# Fitting a nanobody to a homeodomain-like protein

The binding site on this homeodomain-like protein from Blyttiomyces helicus posed a problem of mixed chemistry. Its helices and loops placed leucine, proline and tryptophan beside glutamate and lysine. A binder had to cover the greasy patches without stranding nearby charges and backbone groups away from water.

Target sequence: MAIPEDTPLYDVLAPAEVQTCSALRIQPELYLHIKERVLSEVPKSRFKKVDTKKWFRIDVNKVGVLYDWFRFLGWIPSDDEWTLP

Starting nanobody (VHH): EVQLVESGGGLVQPGGSLRLSCAASGVTFSSYIMGWFRQAPGKGREFVATHLNLEYYGRTNYADSVKGRFTISRDNAGNSVYLQMNSLRAEDTAVYYCLFIALIVTRPPERNRYWGQGTQVTVSS

This is the structural model for those sequences.
């Protein structure tokens, strides 16, 4: 799905985020909502992929892909980090 | 390379105040998470306060145990974050750690997340 450059909030997305929205067939506004909600929780609690699937009224597979991507990007601390030092 | 340096810890009596500082060197980013965690002996790290900053959205969160007593803030340049700690209690005794997460998609993941080395806060009579 191509995402037009005049789409609302397009300018706040990195190119890789535009590609992700296109591949998952989600609008930038929905993507940003998921990003905001997940990243707001990152500093507050230890949560797992399955928890994030319960937070949104969309296809749980899409939420799971976004969770995996955010973890790959280093935006979600690992469980080991919550016990370090 | 990004480094975080915490300072401002110390010994204080119950009811007292301290102001912690966390200085980030090496980078300035427009999208990030910065915040404070604490760890008492024999326990895991506990969330204290954080600020999520996106270019279009900002949100500050506090642990319930510190709401109304602690305030997170940052300087104008965004390279330092502070934790003003008022009405301190014995249960606030811990090593306080600063966390920084760069919300960048083009960097290797190991270069997006940093913890400071910690500053000790002791609340005792």
């Amino acid at each position: 799905m191509a995402i037009p450059e005049d789409t609302p909030l397009y300018d706040v997305l990195a190119p890789a985020e535009v590609q992700t929205c296109s591949a998952l067939r989600i609008q930038p506004e929905l993507y940003l909502h998921i990003k905001e909600r997940v990243l707001s929780e990152v500093p507050k609690s230890r949560f797992k992929k399955v928890d994030t699937k319960k937070w949104f009224r969309i296809d749980v597979n899409k939420v799971g892909v976004l969770y995996d991507w955010f973890r790959f990007l280093g935006w979600i601390p690992s469980d080991d980090e919550w016990t370090l030092p | 390379e990004v480094q975080l340096v915490e300072s401002g810890g110390g010994l204080v009596q119950p009811g007292g105040s301290l102001r912690l500082s966390c200085a980030a060197s090496g980078v300035t980013f427009s999208s990030y998470i910065m915040g404070w965690f604490r760890q008492a002996p024999g326990k895991g790290r506990e969330f204290v306060a954080t600020h999520l900053n996106l270019e279009y959205y900002g949100r500050t969160n506090y642990a319930d145990s510190v709401k109304g007593r602690f305030t997170i803030s940052r300087d104008n340049a965004g390279n330092s974050v502070y934790l003003q700690m008022n009405s301190l209690r014995a249960e606030d005794t811990a090593v306080y750690y600063c966390l920084f997460i760069a919300l960048i998609v083009t960097r290797p993941p190991e270069r997006n997340r940093y913890w400071g080395q910690g500053t000790q806060v002791t609340v005792s009579s």

Residues are numbered sequentially along each chain, without an antibody numbering scheme. The structures were computed, so every binding effect below is a prediction rather than a measurement. Each mutant was made from the best design so far and compared with it, and mutations always refer to the nanobody.

## The edge of the Leu73 helix

Asn112Arg, in CDR3, was predicted to weaken binding. Asn112 had hydrogen-bonded to the backbone of the target's Leu73. Arginine kept that bond and added packing against Leu73, but elsewhere the nanobody's Ile101 lost the target's Trp75 and Pro77, and its Arg45 stopped packing on the target's Trp82. The longer side chain may have been accommodated at its neighbors' expense.

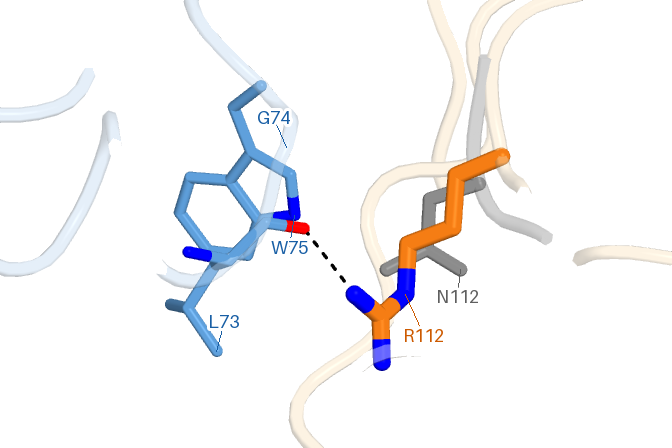
Asn112Arg beside the target's Leu73, Gly74 and Trp75, with the old side chain gray, the new one orange and target residues blue. These views use one predicted model apiece and draw its polar contacts as dashes; the discussion ignores those that don't recur across predictions.

## The face from Leu32 to Pro43

With Ile33Pro, Tyr56Met and Tyr57Asp together, predicted affinity fell sharply, and the mutant could not be placed reliably on the target. Ile33, in CDR1, had rested on the target's Leu39, Val42 and Pro43. In CDR2, Tyr56 had covered the target's Val12 and Leu32 and hydrogen-bonded to its Glu36, which Tyr57 also touched. An aspartate there might have repelled Glu36, but the effects of the three mutations could not be separated.

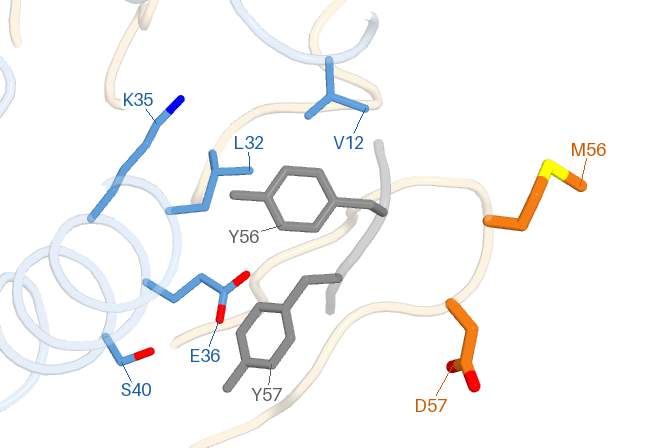
Tyr56Met and Tyr57Asp laid onto the earlier design's pose, near the target's Val12, Leu32 and Glu36.

Ile33Glu alone ranked far worse, again without a dependable binding pose. Isoleucine had offered hydrocarbon to the nonpolar patch formed by the target's Leu39, Val42 and Pro43. A carboxylate in its place would probably have had to shed water without finding a polar partner in return.

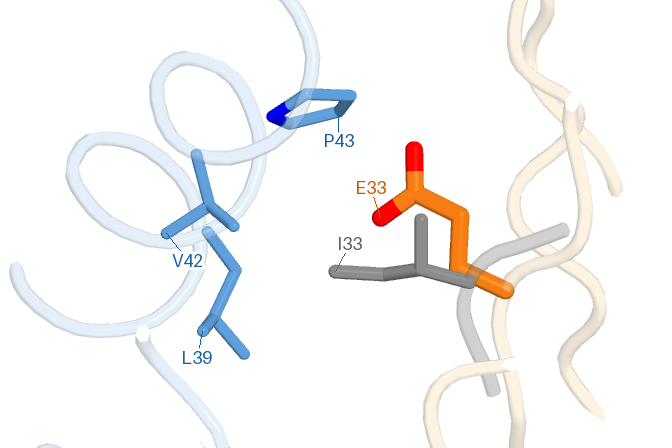
Ile33Glu laid onto the earlier design's pose, with the target's Leu39, Val42 and Pro43.

The CDR2 combination of Thr50Asn, Leu54Arg and Arg59Phe came out far behind in the prediction, and its placement was uncertain. Thr50 had packed against the target's Pro43, while Leu54 had only grazed the target's Lys35 and Glu36, and Arg59 its Ser40. The mutant moved a positive charge along the loop and changed the group facing Pro43, and either could have contributed.

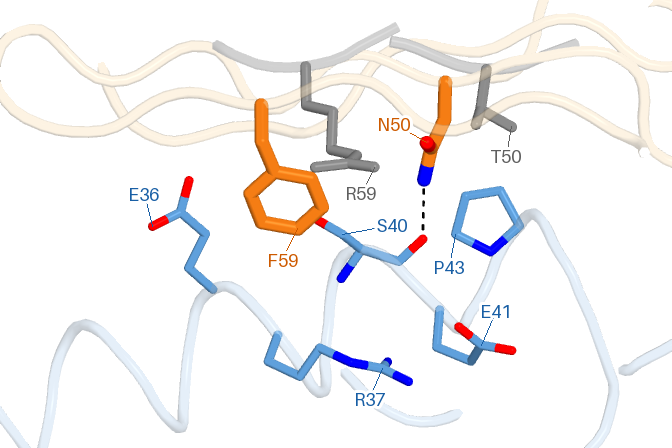
Thr50Asn and Arg59Phe near the target's Glu36, Arg37, Ser40 and Pro43.

## The loop from Gly74 to Glu81

Arg113Gly caused a large decrease in predicted affinity and left no convincing pose. This CDR3 arginine had hydrogen-bonded to the backbone of the target's Gly74 and Ile76, packed on its Pro77 and formed a salt bridge with its Glu81. Glycine removed bulk, charge and side-chain hydrogen bonding at once while loosening the backbone, so the result could not show which property mattered.

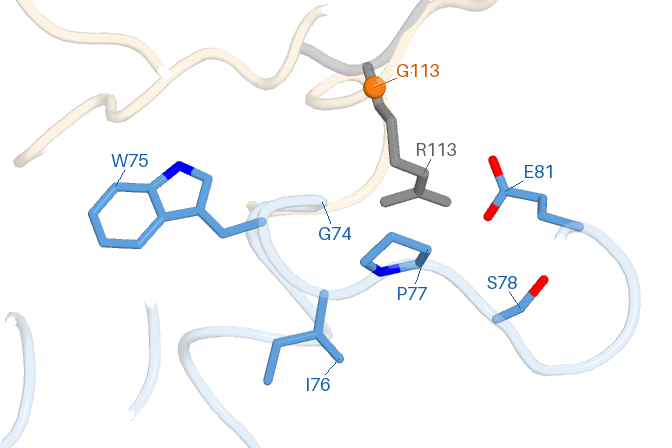
Arg113Gly laid onto the earlier design's pose, beside the target's Gly74, Ile76, Pro77 and Glu81.

Asn112Ser left predicted affinity essentially unchanged, and the mutation was not kept. Serine preserved the hydrogen bond to the target's Leu73 backbone and added one to Gly74. Other contacts were traded: the nanobody's Val105 shifted from the target's Ala16 to Ala14 and its Arg107 bonded to Gln19, while its Pro109 left Leu73 and its Arg113 released Ile76. A small hydroxyl-bearing side chain seemed an adequate substitute for the amide.

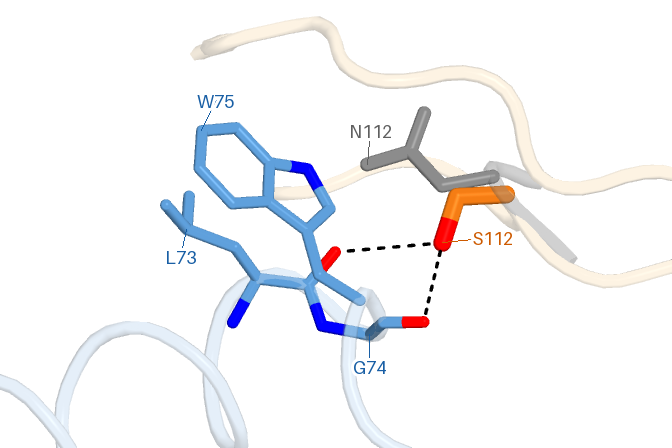
Asn112Ser with the target's Leu73, Gly74 and Trp75.

## Pro43 and Leu73, on either side of the site

Thr50Val was predicted to weaken binding greatly, with no trustworthy pose remaining. Valine has almost the shape of threonine, with a methyl in place of the hydroxyl, and might have been expected to suit the target's Pro43. That packing contact did not explain the result. The hydroxyl may have supported the nanobody's own structure, since it made no hydrogen bond to the target.

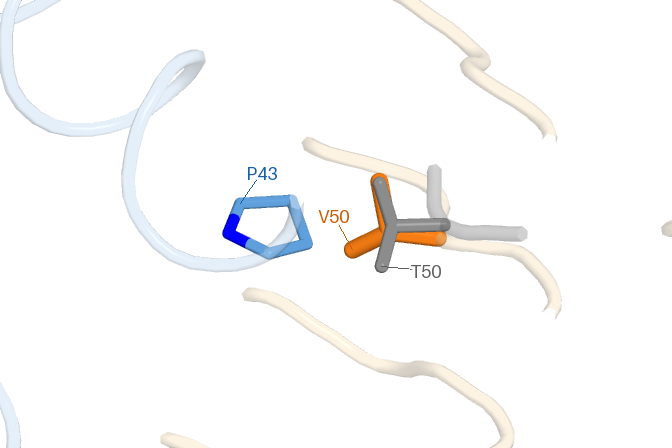
Thr50Val next to the target's Pro43.

Asn112Leu ranked worse. Leucine resembles asparagine in size but has no polar side-chain atoms, and it merely brushed the target's Leu73, Gly74 and Trp75. The hydrogen bond to Leu73 disappeared, as did the packing of the nanobody's Ile101 and the backbone bond between its Arg45 and the target's Trp82. Taken with arginine and serine, this suggested that position 112 preferred a side chain both compact and polar.

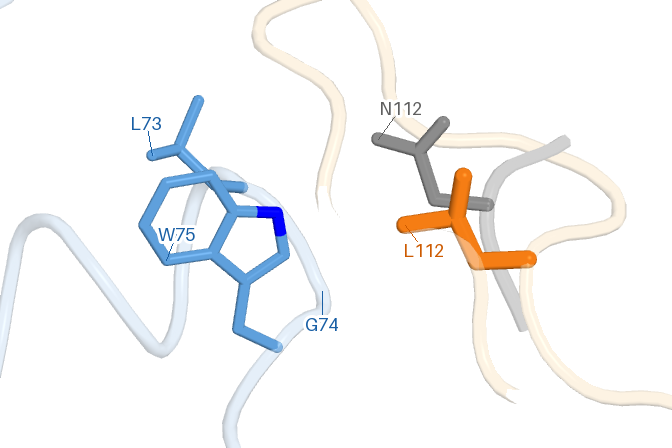
Asn112Leu beside the target's Leu73, Gly74 and Trp75.

Predicted affinity also fell with Thr50Ile, this time steeply, and the model could not settle on a pose. Like valine, isoleucine kept threonine's branching while discarding its hydroxyl. Offering more hydrocarbon to the target's Pro43 apparently did not compensate.

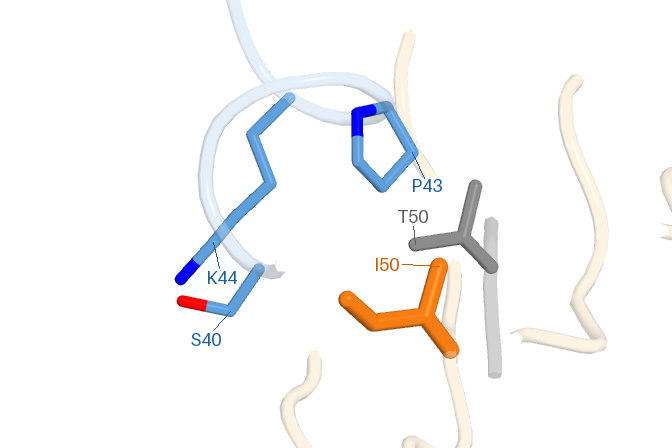
Thr50Ile near the target's Ser40, Pro43 and Lys44.

## Glu36, Trp75 and the surrounding helices

Tyr57Arg, Leu103Val and Val105Pro together were predicted to strengthen binding, and this mutant became the best design so far. Where Tyr57 had only packed on the target's Glu36, arginine also formed a salt bridge. In CDR3, Val103 retained leucine's contacts with the target's Leu39 and Trp75 and added packing and a backbone hydrogen bond to Lys35. Pro105 kept valine's place among the target's Ala16, Glu17, Trp69, Leu73 and Trp75 and reached Ala14 as well.

The nanobody's Leu52 and Leu54 also gained packing around the target's Glu36, although its Arg45 lost contact with Trp82. Charge pairing, a closer fit and a stiffer CDR3 were all plausible contributors, but no mutation could be credited individually.

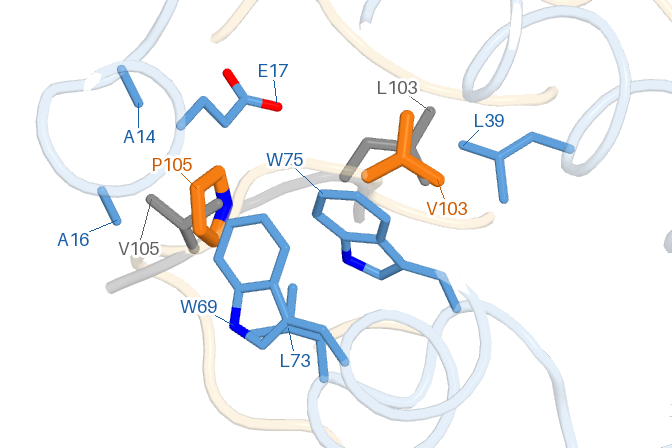
Val105Pro and Leu103Val with the target's Ala14, Leu39, Trp69, Leu73 and Trp75.

In this new background, Thr50Phe decreased predicted affinity. The ring extended beyond the target's Pro43 to Ser40 and Lys44, but the nanobody's Asn61 lost its hydrogen bond to the Ser40 backbone, and its Leu54 and Asn112 lost contacts with Lys35 and Gly74, respectively. Wider coverage at one position seemed to unsettle others. Like every earlier replacement of Thr50, phenylalanine also lacked the hydroxyl.

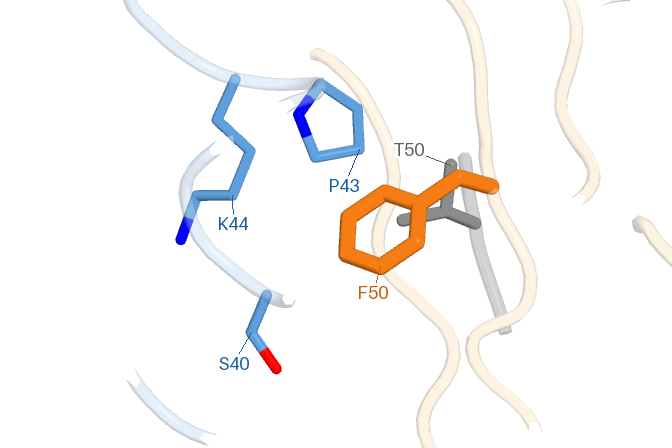
Thr50Phe against the target's Ser40, Pro43 and Lys44.

A mutant combining Val103Ala, Pro105Ala and Asn112Thr ranked far worse and had no reliable pose. The alanines trimmed side chains that had both packed on the target's Trp75, while threonine replaced the asparagine then bonded to its Leu73 and Gly74 backbone. Lost nonpolar surface was a reasonable explanation, though a cost from threonine could not be excluded.

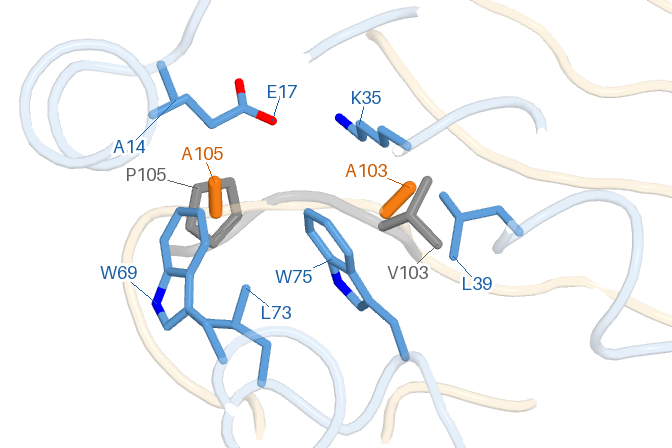
Pro105Ala and Val103Ala near the target's Lys35, Leu39, Trp69, Leu73 and Trp75.

## From Val12 across to Pro85

Predicted affinity rose with Glu55Pro, which was carried forward. Both side chains packed on the target's Val12, and the gains appeared nearby: the nanobody's Arg57 now lay against the target's Leu32 and His33 and hydrogen-bonded to the Glu29 backbone. The nanobody's Pro109 and Asn112 gave up contacts with Leu73. Proline may have held CDR2 in a useful shape, and it also removed a negative charge from beside a hydrophobic residue.

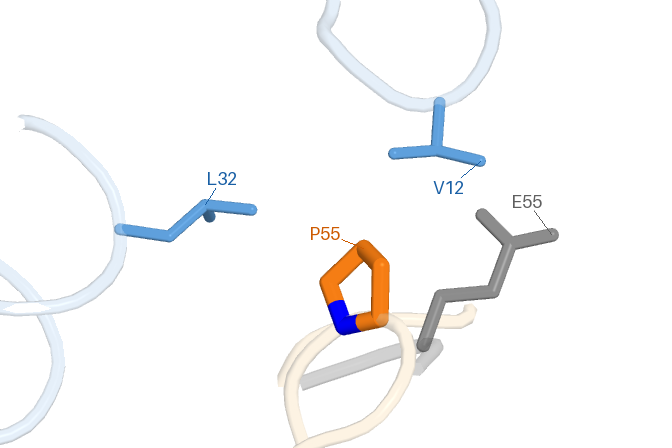
Glu55Pro with the target's Val12 and Leu32.

Arg113Tyr came out ahead in the prediction and joined the best design so far. By this stage, Arg113 had been left with just a hydrogen bond to the target's Glu81 backbone. Tyrosine instead bonded to the Trp75 backbone and packed against Leu84 and Pro85. Across the interface, the nanobody's Ile33, Arg59 and Tyr62 gained contacts with the target's Pro43, Ser40 and Lys44, respectively. Set beside the glycine mutant, this suggested that position 113 needed a long, hydrogen-bonding side chain, with the charge dispensable in this background.

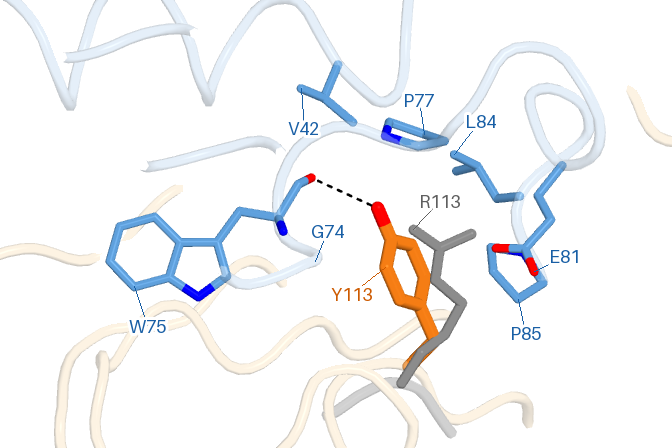
Arg113Tyr among the target's Trp75, Pro77, Glu81, Leu84 and Pro85.

## The CDR loops around Leu39 and Trp75

Arg111Lys, in CDR3, lowered predicted affinity greatly. Neither residue touched the target consistently, so direct contacts offered no explanation. The nanobody's framework gained contacts with the target's Trp82 and Leu84, while its Ile33, Leu52 and Leu54 lost packing on Pro43, Ser40 and Lys35, respectively. Arginine may have helped shape CDR3 in a way that lysine, despite its equal charge, could not.

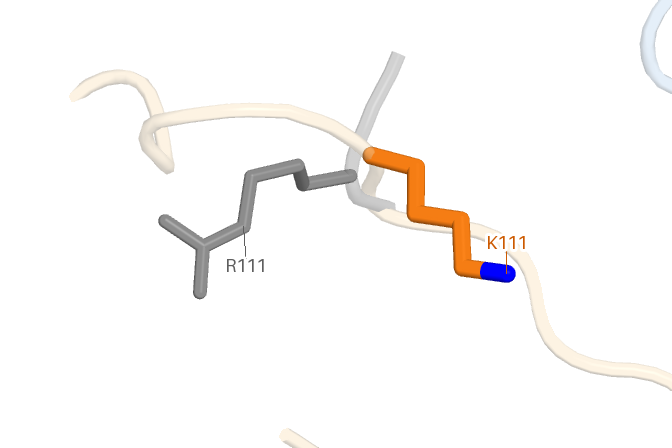
Arg111Lys, with the old binder laid onto the new pose and no target residue close enough to be drawn.

Gly58Thr, Ile101Trp and Ile104Asp together came out far behind in the prediction. Trp101 packed on the target's Val42 and Trp75, where isoleucine had by then only skimmed Pro43. Asp104, like Ile104, hardly reached the target's Trp75, and Thr58 lost glycine's faint contact with Glu36. Meanwhile the nanobody's Leu52, Leu54 and Pro55 lost packing on the target's Ser40, Lys35 and Val12, respectively. The bulky ring or the loss of glycine's flexibility might have displaced CDR2, and the new charge was another possible cost.

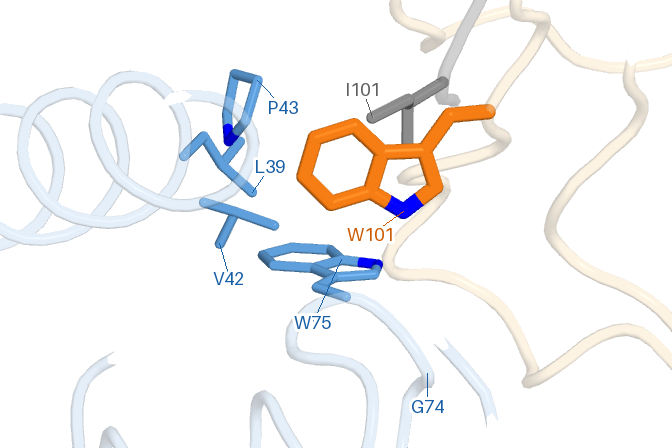
Ile101Trp near the target's Leu39, Val42, Pro43 and Trp75.

Combining Gly58Thr and Ile101Trp with Arg111Lys was likewise predicted to weaken binding greatly. The pose shifted, and Trp101 spread over the target's Leu39, Val42, Pro43 and Trp75, while Thr58 and Lys111 made no lasting contact. The nanobody's Tyr56 and Asn112 gained hydrogen bonds, but its Ile33, Leu52 and Leu54 lost the same packing as with Arg111Lys alone. That mutation might have been enough to account for the drop, and the tryptophan's extra contacts did not offset it.

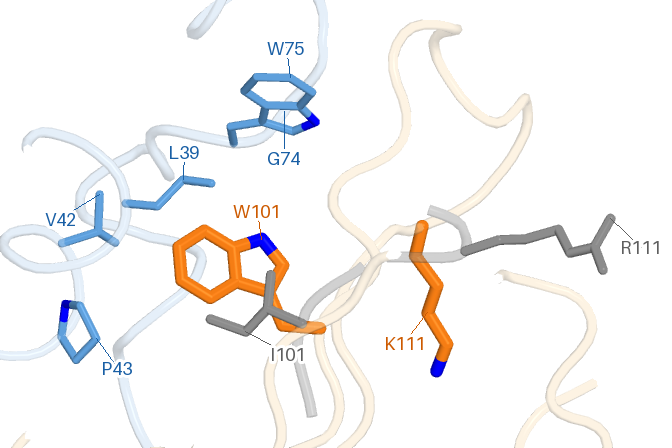
Ile101Trp and Arg111Lys, with the target's Leu39, Val42, Pro43 and Trp75.

## The whole interface

The best design overall carried Glu55Pro, Tyr57Arg, Leu103Val, Val105Pro and Arg113Tyr. It ranked far better than the starting nanobody, and its interface was predicted with confidence.

Final sequence: EVQLVESGGGLVQPGGSLRLSCAASGVTFSSYIMGWFRQAPGKGREFVATHLNLPYRGRTNYADSVKGRFTISRDNAGNSVYLQMNSLRAEDTAVYYCLFIAVIPTRPPERNYYWGQGTQVTVSS

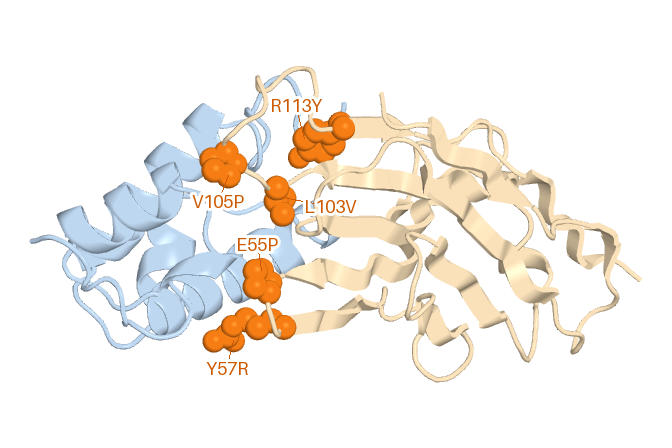
The final complex, with the target pale blue, the nanobody pale orange and side chains that differ from the start as orange spheres.

The predictions favored nonpolar cover for the target's hydrophobic patches. The nanobody's Ile33, Phe37, Phe47 and Thr50 surrounded the target's Pro43, its Val103 bridged Leu39 and Trp75, and its Pro105 sat against Trp69, Leu73 and Trp75. Proline at position 55 suited the target's Val12, and the favored design met the acidic Glu36 with salt bridges from Arg57 and Arg59. Along the target's exposed backbone, the predictions preferred a compact polar side chain, asparagine or serine, at position 112, and tyrosine at 113, whose ring also covered Leu84 and Pro85.

They disfavored a negative charge at nanobody position 33, hydrophobic replacements for Thr50, arginine or leucine at 112, glycine at 113 and lysine at 111. Shrinking positions 103 and 105 and placing tryptophan at 101 also fared poorly, though only in combinations. Added contacts at one residue were often outweighed when the packing around it gave way.